Client: The target is a flavin reductase family protein from Streptomyces: MTFHPMPRGGVVGEVSRDGLAEPISGDGLAESTIVSDRFHRFMRTWATGITVVTTRRAERLFGCTVTAFASVSLRPALLLVSLGRGSRTLAAVQEQGVFAVNVLSEDAAALADRFATMPGDRFATVPHRLVEGVPVLEEAMATAVCRVHSAVPVADHMLVLGHPVEYGDFRESRPLLRFDGRTTTARSLSSP

The starting nanobody, numbered sequentially along its chain, is: EVQLVESGGGLVKPGGSLRLSCAASGFTVSTYAMAWFRQAPGKEREFVSAIVFEDWTLYARSVKGRFTISRDNAKNSLYLQMNSLRAEDTAVYYCAANSNAIVSVDSSNYQYWGQGTLVTVSS

Here is the predicted structure of the unmutated complex.
């Protein structure tokens, strides 16, 4: 009995799907699209806050918008961020051994977009200060500076566990949200 | 059987250099997370450095800039180059491995350990 998700040119096997289900598999069968759409559809039901992970390497500042953020444990206090293995922010976190998590408020959608998509110097017009050698965004509603505790390579990402060593002031605000594939707010979600 | 065997320890003067080696057998070093820990007399074992994946490295603050972790996949070996040695670097140095490729400063996350090699930094 043979299970072959791969193409077969004279050998026993099945057409392989290239990585996760592409929109097209072989003859454009809807099956590949359905698998990709179902994963995407599932993840759109999960609401998250939005963070910016920031760090420094030598004299350069790095940061990227991260929604893959979670609390892990209380004793010791550990949090988790997921960063792409090709990320320049991850490379800087590796070298520095320290990073900040900047939780964004509802009025910071432009900041979230800037750290997700902008090429070049993302910090040029963004108020920040250095804490434990890494930038902390002054516009964040909450900040934690973390030392790297553990790291786990998984597929094309690195799961980085951090131990918080410094907290900024906490500001009263509603959070910026990611839901249904969109950056949004709690007020927007409650509108008919 | 997984085995880790450290070597290269010895007596060295302050400011000197030493290179530790860890020969691994029973697994491929490139697929595990590899680490160095050390334990000074009367103290708890402490993290020194780790390496995983495509040279993703982590260093304890006390050794950063002075020590360099590396590995040679062809020789299935892990190394620690120690420069600018200080008296407080005196310890037994241990090679450790995590089979799930997890880098951690917490020694309890490593399944396999060598016997240790003594490094003494003294006039």

Consultant: All the structures and binding effects here are computed predictions, not measurements.

Client: In the first round, does predicted binding get worse or better with binder Asp106 to Ile?

Consultant: Worse, most likely. Asp106, in CDR3, only grazes target His149, and the variant has no reliable predicted placement on the target. So light a contact does not explain the loss.

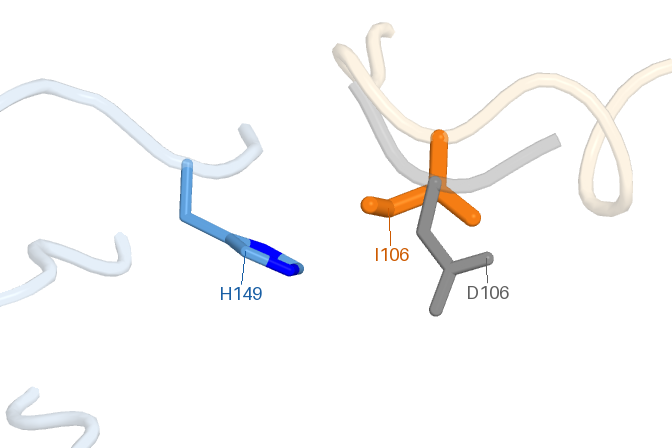
Asp106 to Ile beside target His149, with the old side chain gray, the new one orange and target residues blue. Each close-up shows one of several predicted models, with close polar atoms joined by dashes; some don't hold up in repeat predictions, and the text doesn't count them.

Client: Would Leu58 to Val raise or lower predicted binding?

Consultant: Lower it, most likely. Leu58, in CDR2, rests against target Val148. The variant cannot be placed with confidence, but valine may be too short to maintain that hydrophobic contact. The starting design remains the incumbent, the best so far.

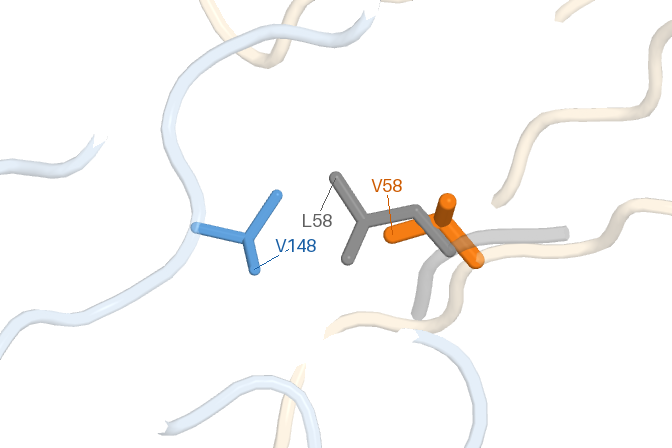
Leu58 to Val beside target Val148.

Client: Phe53 to Met would impair recognition of the target. True?

Consultant: Not true; recognition is predicted to improve. At this CDR2 position, both side chains lie against target Arg85, Pro153 and Met158. Flexible methionine perhaps fits among them more comfortably than a rigid ring. This variant becomes the incumbent.

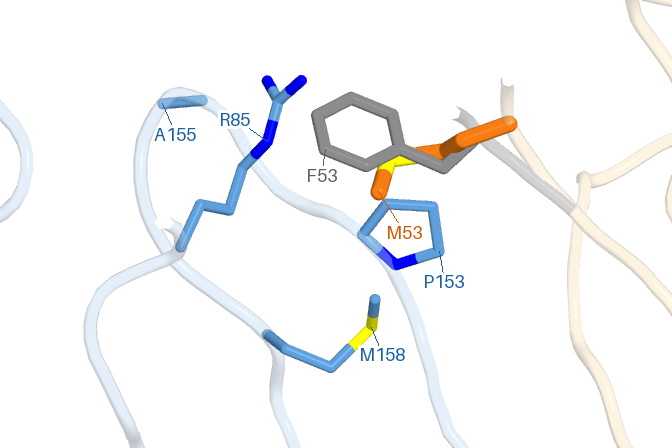
Phe53 to Met with target Arg85, Pro153, Ala155 and Met158.

Client: Is modelled binding enhanced by Trp56 to Ile?

Consultant: No, predicted binding is greatly diminished. Trp56, in CDR2, nestles against target Leu90, Gln94, Ala151 and Met158. The variant has no dependable placement, and isoleucine probably cannot span a patch that the broad indole ring covers.

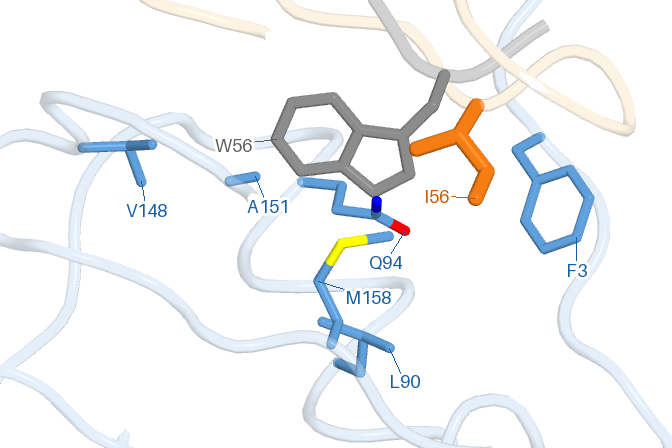
Trp56 to Ile with target Phe3, Leu90, Gln94, Val148, Ala151 and Met158.

Client: Might the Ser104 to Glu variant be expected to bind more poorly?

Consultant: Yes, far poorer binding is expected. Ser104, in CDR3, forms a hydrogen bond with target Ser150. With glutamate, no convincing complex emerges; a long, charged side chain may be hard to accommodate so close to the target strand.

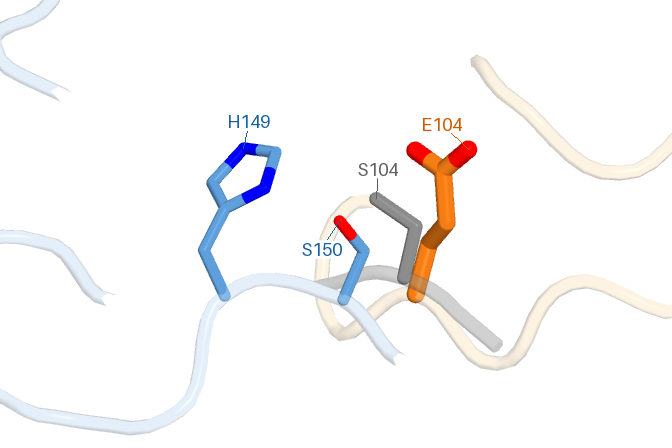
Ser104 to Glu beside target His149 and Ser150.

Client: Does computed binding get worse or better with Met53 to Val, Trp56 to Asn and Val103 to Tyr together?

Consultant: Much worse, most likely. In the incumbent, Met53 and Trp56 cover neighboring patches that share target Met158, while Val103, in CDR3, pairs its backbone with that of target Ala151. The variant's placement is uncertain, and this round cannot apportion the loss among the three replacements.

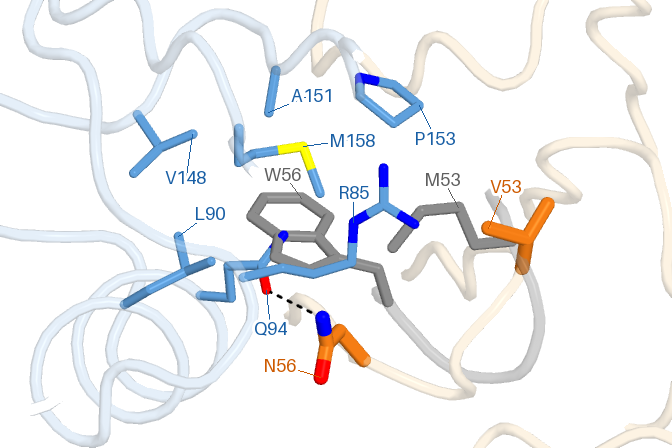
Trp56 to Asn and Met53 to Val with target residues including Arg85, Leu90, Gln94, Pro153 and Met158.

Client: Relative to the incumbent, would Ser104 to Gly raise or lower predicted binding?

Consultant: Lower it sharply, most likely. Glycine lacks the hydroxyl that can bond to target Ser150, and it may also loosen the loop. Either could contribute, though there is no trustworthy bound structure to tell them apart.

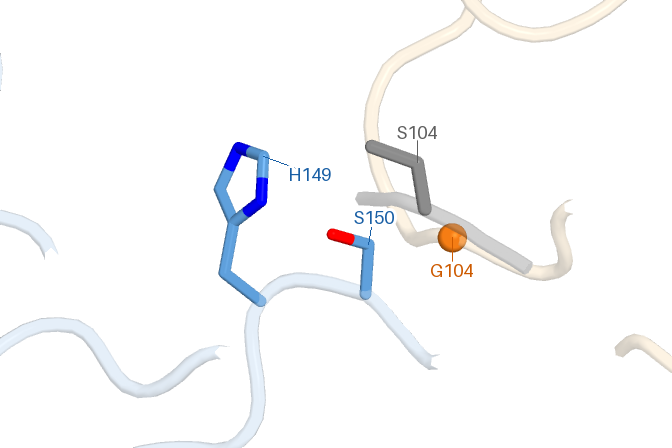
Ser104 to Gly beside target His149 and Ser150.

Client: Ser104 to Asn would impair recognition. True?

Consultant: True, recognition is predicted to suffer. Asparagine still touches target Ser150, but the hydrogen bond disappears. Together with glutamate and glycine, this suggests that serine offers a particularly suitable combination of size and bonding geometry.

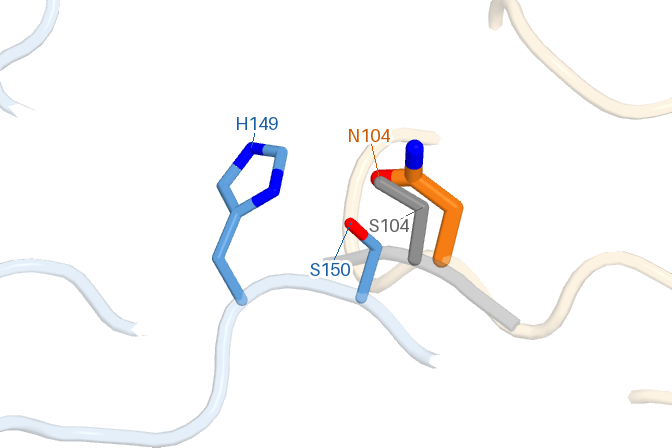
Ser104 to Asn beside target His149 and Ser150.

Client: Is Val103 to Pro predicted to enhance binding?

Consultant: No, it is expected to diminish binding severely. Val103 makes a backbone hydrogen bond with target Ala151, and the variant has no reliable placement. Proline lacks an amide hydrogen and restricts the backbone, so it plausibly disrupts pairing with the target strand.

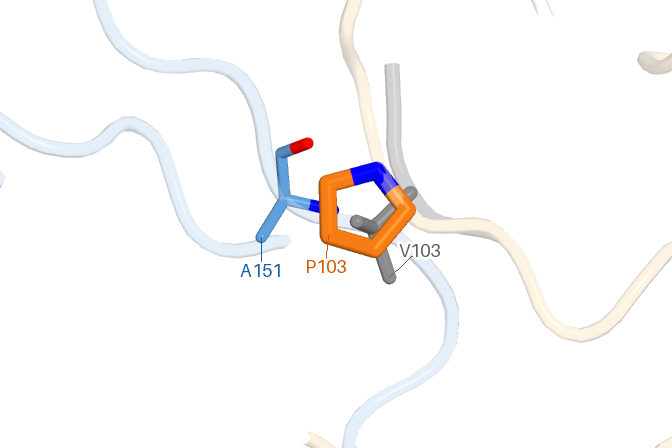
Val103 to Pro beside target Ala151, with the variant laid onto the earlier design's pose.

Client: Might Asp55 to Ser be expected to weaken binding?

Consultant: No; the variant is expected to bind better, and it becomes the incumbent, retaining Met53. Both residues at this CDR2 position bond to target Gln94 through their backbone, so the contacts leave the gain unexplained.

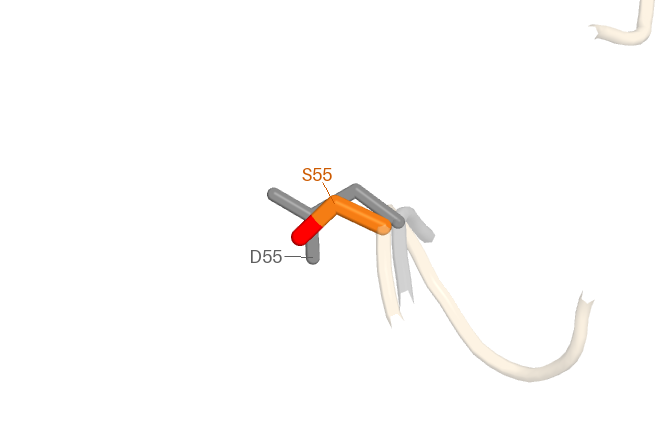
Asp55 to Ser, with no target residue close enough to be drawn.

Client: Is modelled binding worse or better with Val103 to His?

Consultant: Far worse, most likely. Unlike proline, histidine could in principle keep the backbone bond to target Ala151, yet this variant also lacks a convincing placement. Valine's compact, branched shape favors an extended backbone, which may be what both replacements give up.

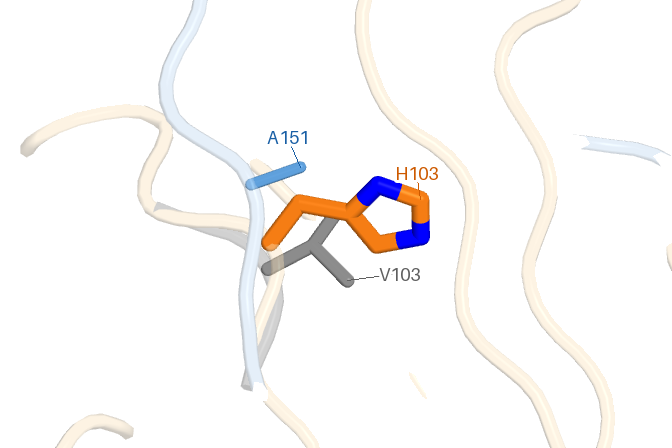
Val103 to His beside target Ala151.

Client: Would Ala101 to Arg raise or lower predicted binding?

Consultant: Lower it, most likely. Ala101, in CDR3, lightly brushes target Ala151, Val152 and Pro153. Arginine leans on Pro153 but brings its positive charge near target Arg85. That repulsion may outweigh gains elsewhere, where binder Arg61 forms a salt bridge with target Glu132 and contacts target Arg147.

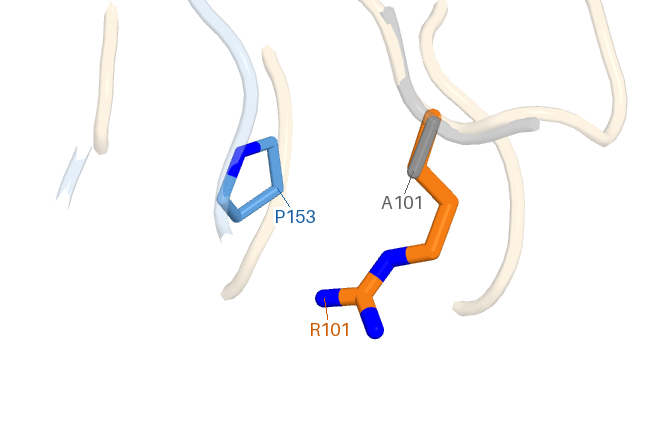
Ala101 to Arg beside target Pro153.

Client: Trp56 to Phe would impair recognition. True?

Consultant: True, according to the predictions. In the current incumbent, tryptophan meets target Gln94, Ala151 and Met158. Phenylalanine reaches those and Leu90 too, so the contacts alone do not explain the decline. Its smaller ring may fill the space less completely, although the loss is milder than with isoleucine.

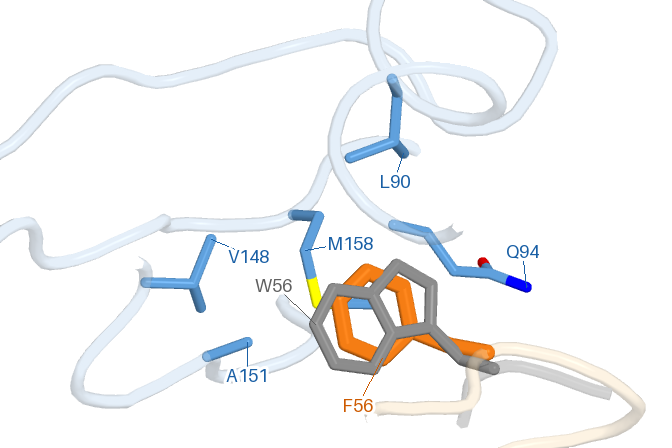
Trp56 to Phe with target Leu90, Gln94, Val148, Ala151 and Met158.

Client: Is predicted binding enhanced by Leu58 to Asn?

Consultant: No, computed binding is diminished. Leucine sits against target Val148, whereas asparagine only skims it, and a polar amide is presumably a poor partner for that hydrophobic side chain. Binder Arg61 gains contact with target Arg147, apparently without compensating.

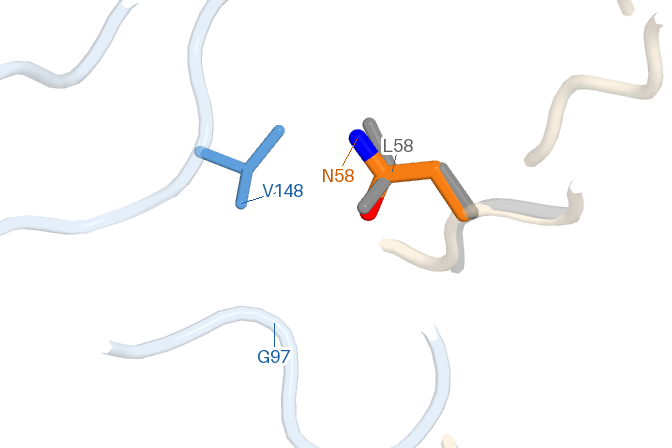
Leu58 to Asn beside target Gly97 and Val148.

Client: Might Leu58 to Val be expected to weaken binding in the present incumbent, with Met53 and Ser55 in place?

Consultant: Yes, much poorer binding is expected. Valine loses target Val148 and finds no lasting contact of its own, though binder Arg61 again meets target Arg147. The replacements at position 58 suggest that it needs both reach and hydrophobic character.

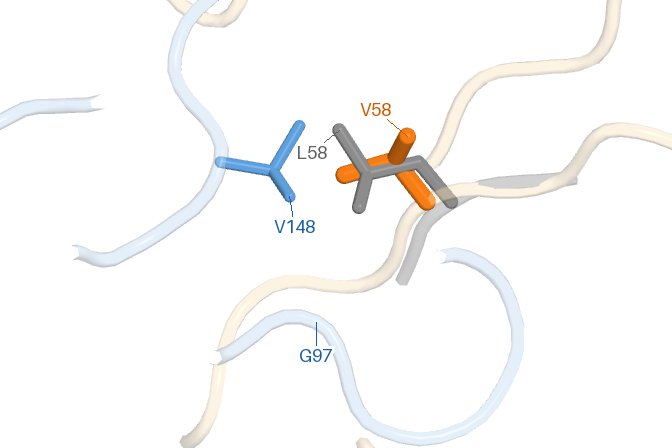
Leu58 to Val beside target Gly97 and Val148.

Client: Does predicted binding get worse or better with Trp56 to Asn alone?

Consultant: Much worse, most likely. Tryptophan lies across target Gln94, Ala151 and Met158, while the asparagine variant cannot be positioned reliably. A small polar group probably cannot substitute for that broad surface. Of the alternatives at this position, aromatic phenylalanine costs least.

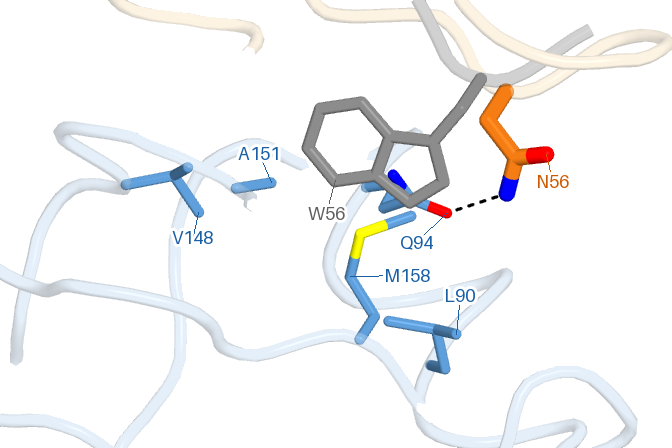
Trp56 to Asn with target Leu90, Gln94, Val148, Ala151 and Met158.

Client: Would Ile102 to Tyr raise or lower computed binding?

Consultant: Neither; predicted binding is about the same. Both residues at this CDR3 position rest on target Val152. Binder Lys64 and Val103 gain packing with target Gln96 and Ala151, respectively, while binder Val52 and Met53 lose it with target Pro153 and Met158. These shifts may cancel out, and the incumbent stays.

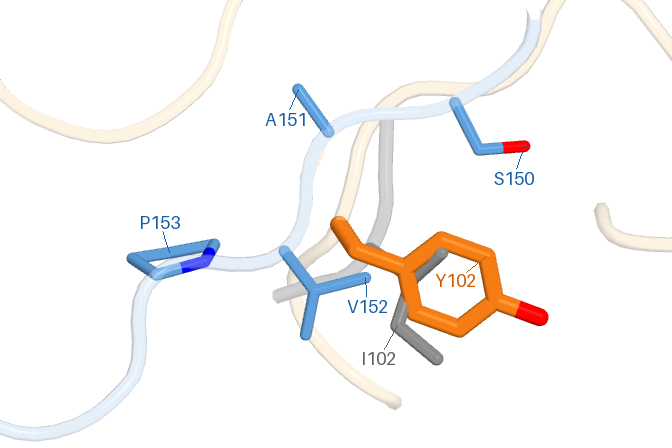
Ile102 to Tyr with target Ser150, Ala151, Val152 and Pro153.

Client: Met53 to Leu, Ile102 to Gln and Val105 to Ile together would impair recognition. True?

Consultant: Not true; recognition is predicted to improve, and all three are kept. Leu53 holds on to target Arg85 and Pro153 but gives up Met158. Gln102 leaves target Val152 to touch and hydrogen bond with target Ser150, while binder Ser104 loses its own bond to that residue. Ile105, in CDR3, preserves valine's backbone bond and packing with target His149. Binder Arg61 and Val103 also gain packing against target Arg147 and Ala151, respectively. The glutamine bond may help, but no single replacement can be credited.

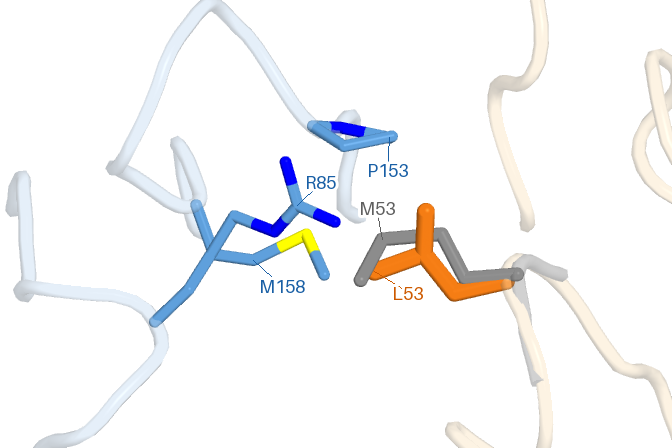
Met53 to Leu with target Arg85, Pro153 and Met158.

Client: Which design is best overall?

Consultant: The one combining Phe53 to Leu, Asp55 to Ser, Ile102 to Gln and Val105 to Ile. It is predicted to bind far better than the start, with moderate confidence in the modelled interface.

Its sequence is: EVQLVESGGGLVKPGGSLRLSCAASGFTVSTYAMAWFRQAPGKEREFVSAIVLESWTLYARSVKGRFTISRDNAKNSLYLQMNSLRAEDTAVYYCAANSNAQVSIDSSNYQYWGQGTLVTVSS

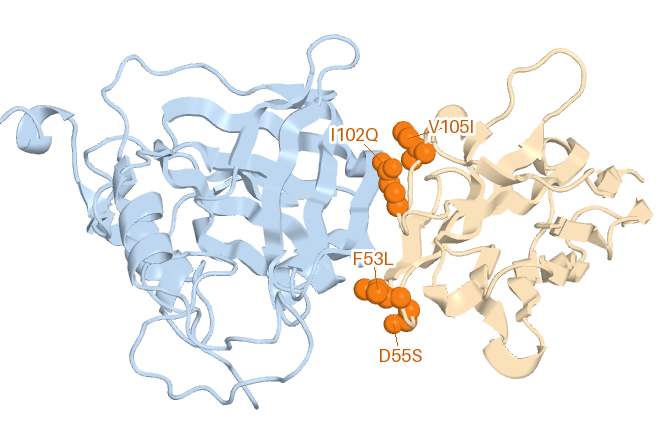
The whole final complex, with the target pale blue, the binder pale orange and side chains that differ from the start as orange spheres.

Client: What does this target want from a binder?

Consultant: The predictions favor hydrophobic packing from CDR2 alongside backbone pairing from CDR3. In CDR2, they prefer the large aromatic Trp56 against target Leu90, Gln94, Ala151 and Met158, and Leu58 reaching target Val148. Position 53 suits methionine or, in combination, leucine, and serine is preferred to aspartate at 55. Binder Thr57 and framework Lys64 add hydrogen bonds to the target helix, though neither is varied here.

In CDR3, they favor branched hydrophobic residues at 103 and 105, whose backbones pair with target Ala151 and His149. Serine is preferred at 104, even though Gln102 supplies the hydrogen bond to target Ser150 in the final design. Position 102 appears more tolerant, accepting isoleucine, tyrosine or, in combination, glutamine.

The predictions argue against shrinking Trp56, putting a shorter or polar side chain at 58, using proline or histidine at 103, and exchanging Ser104 for glycine, asparagine or glutamate. They also disfavor isoleucine at 106, and arginine at 101, where its charge approaches target Arg85.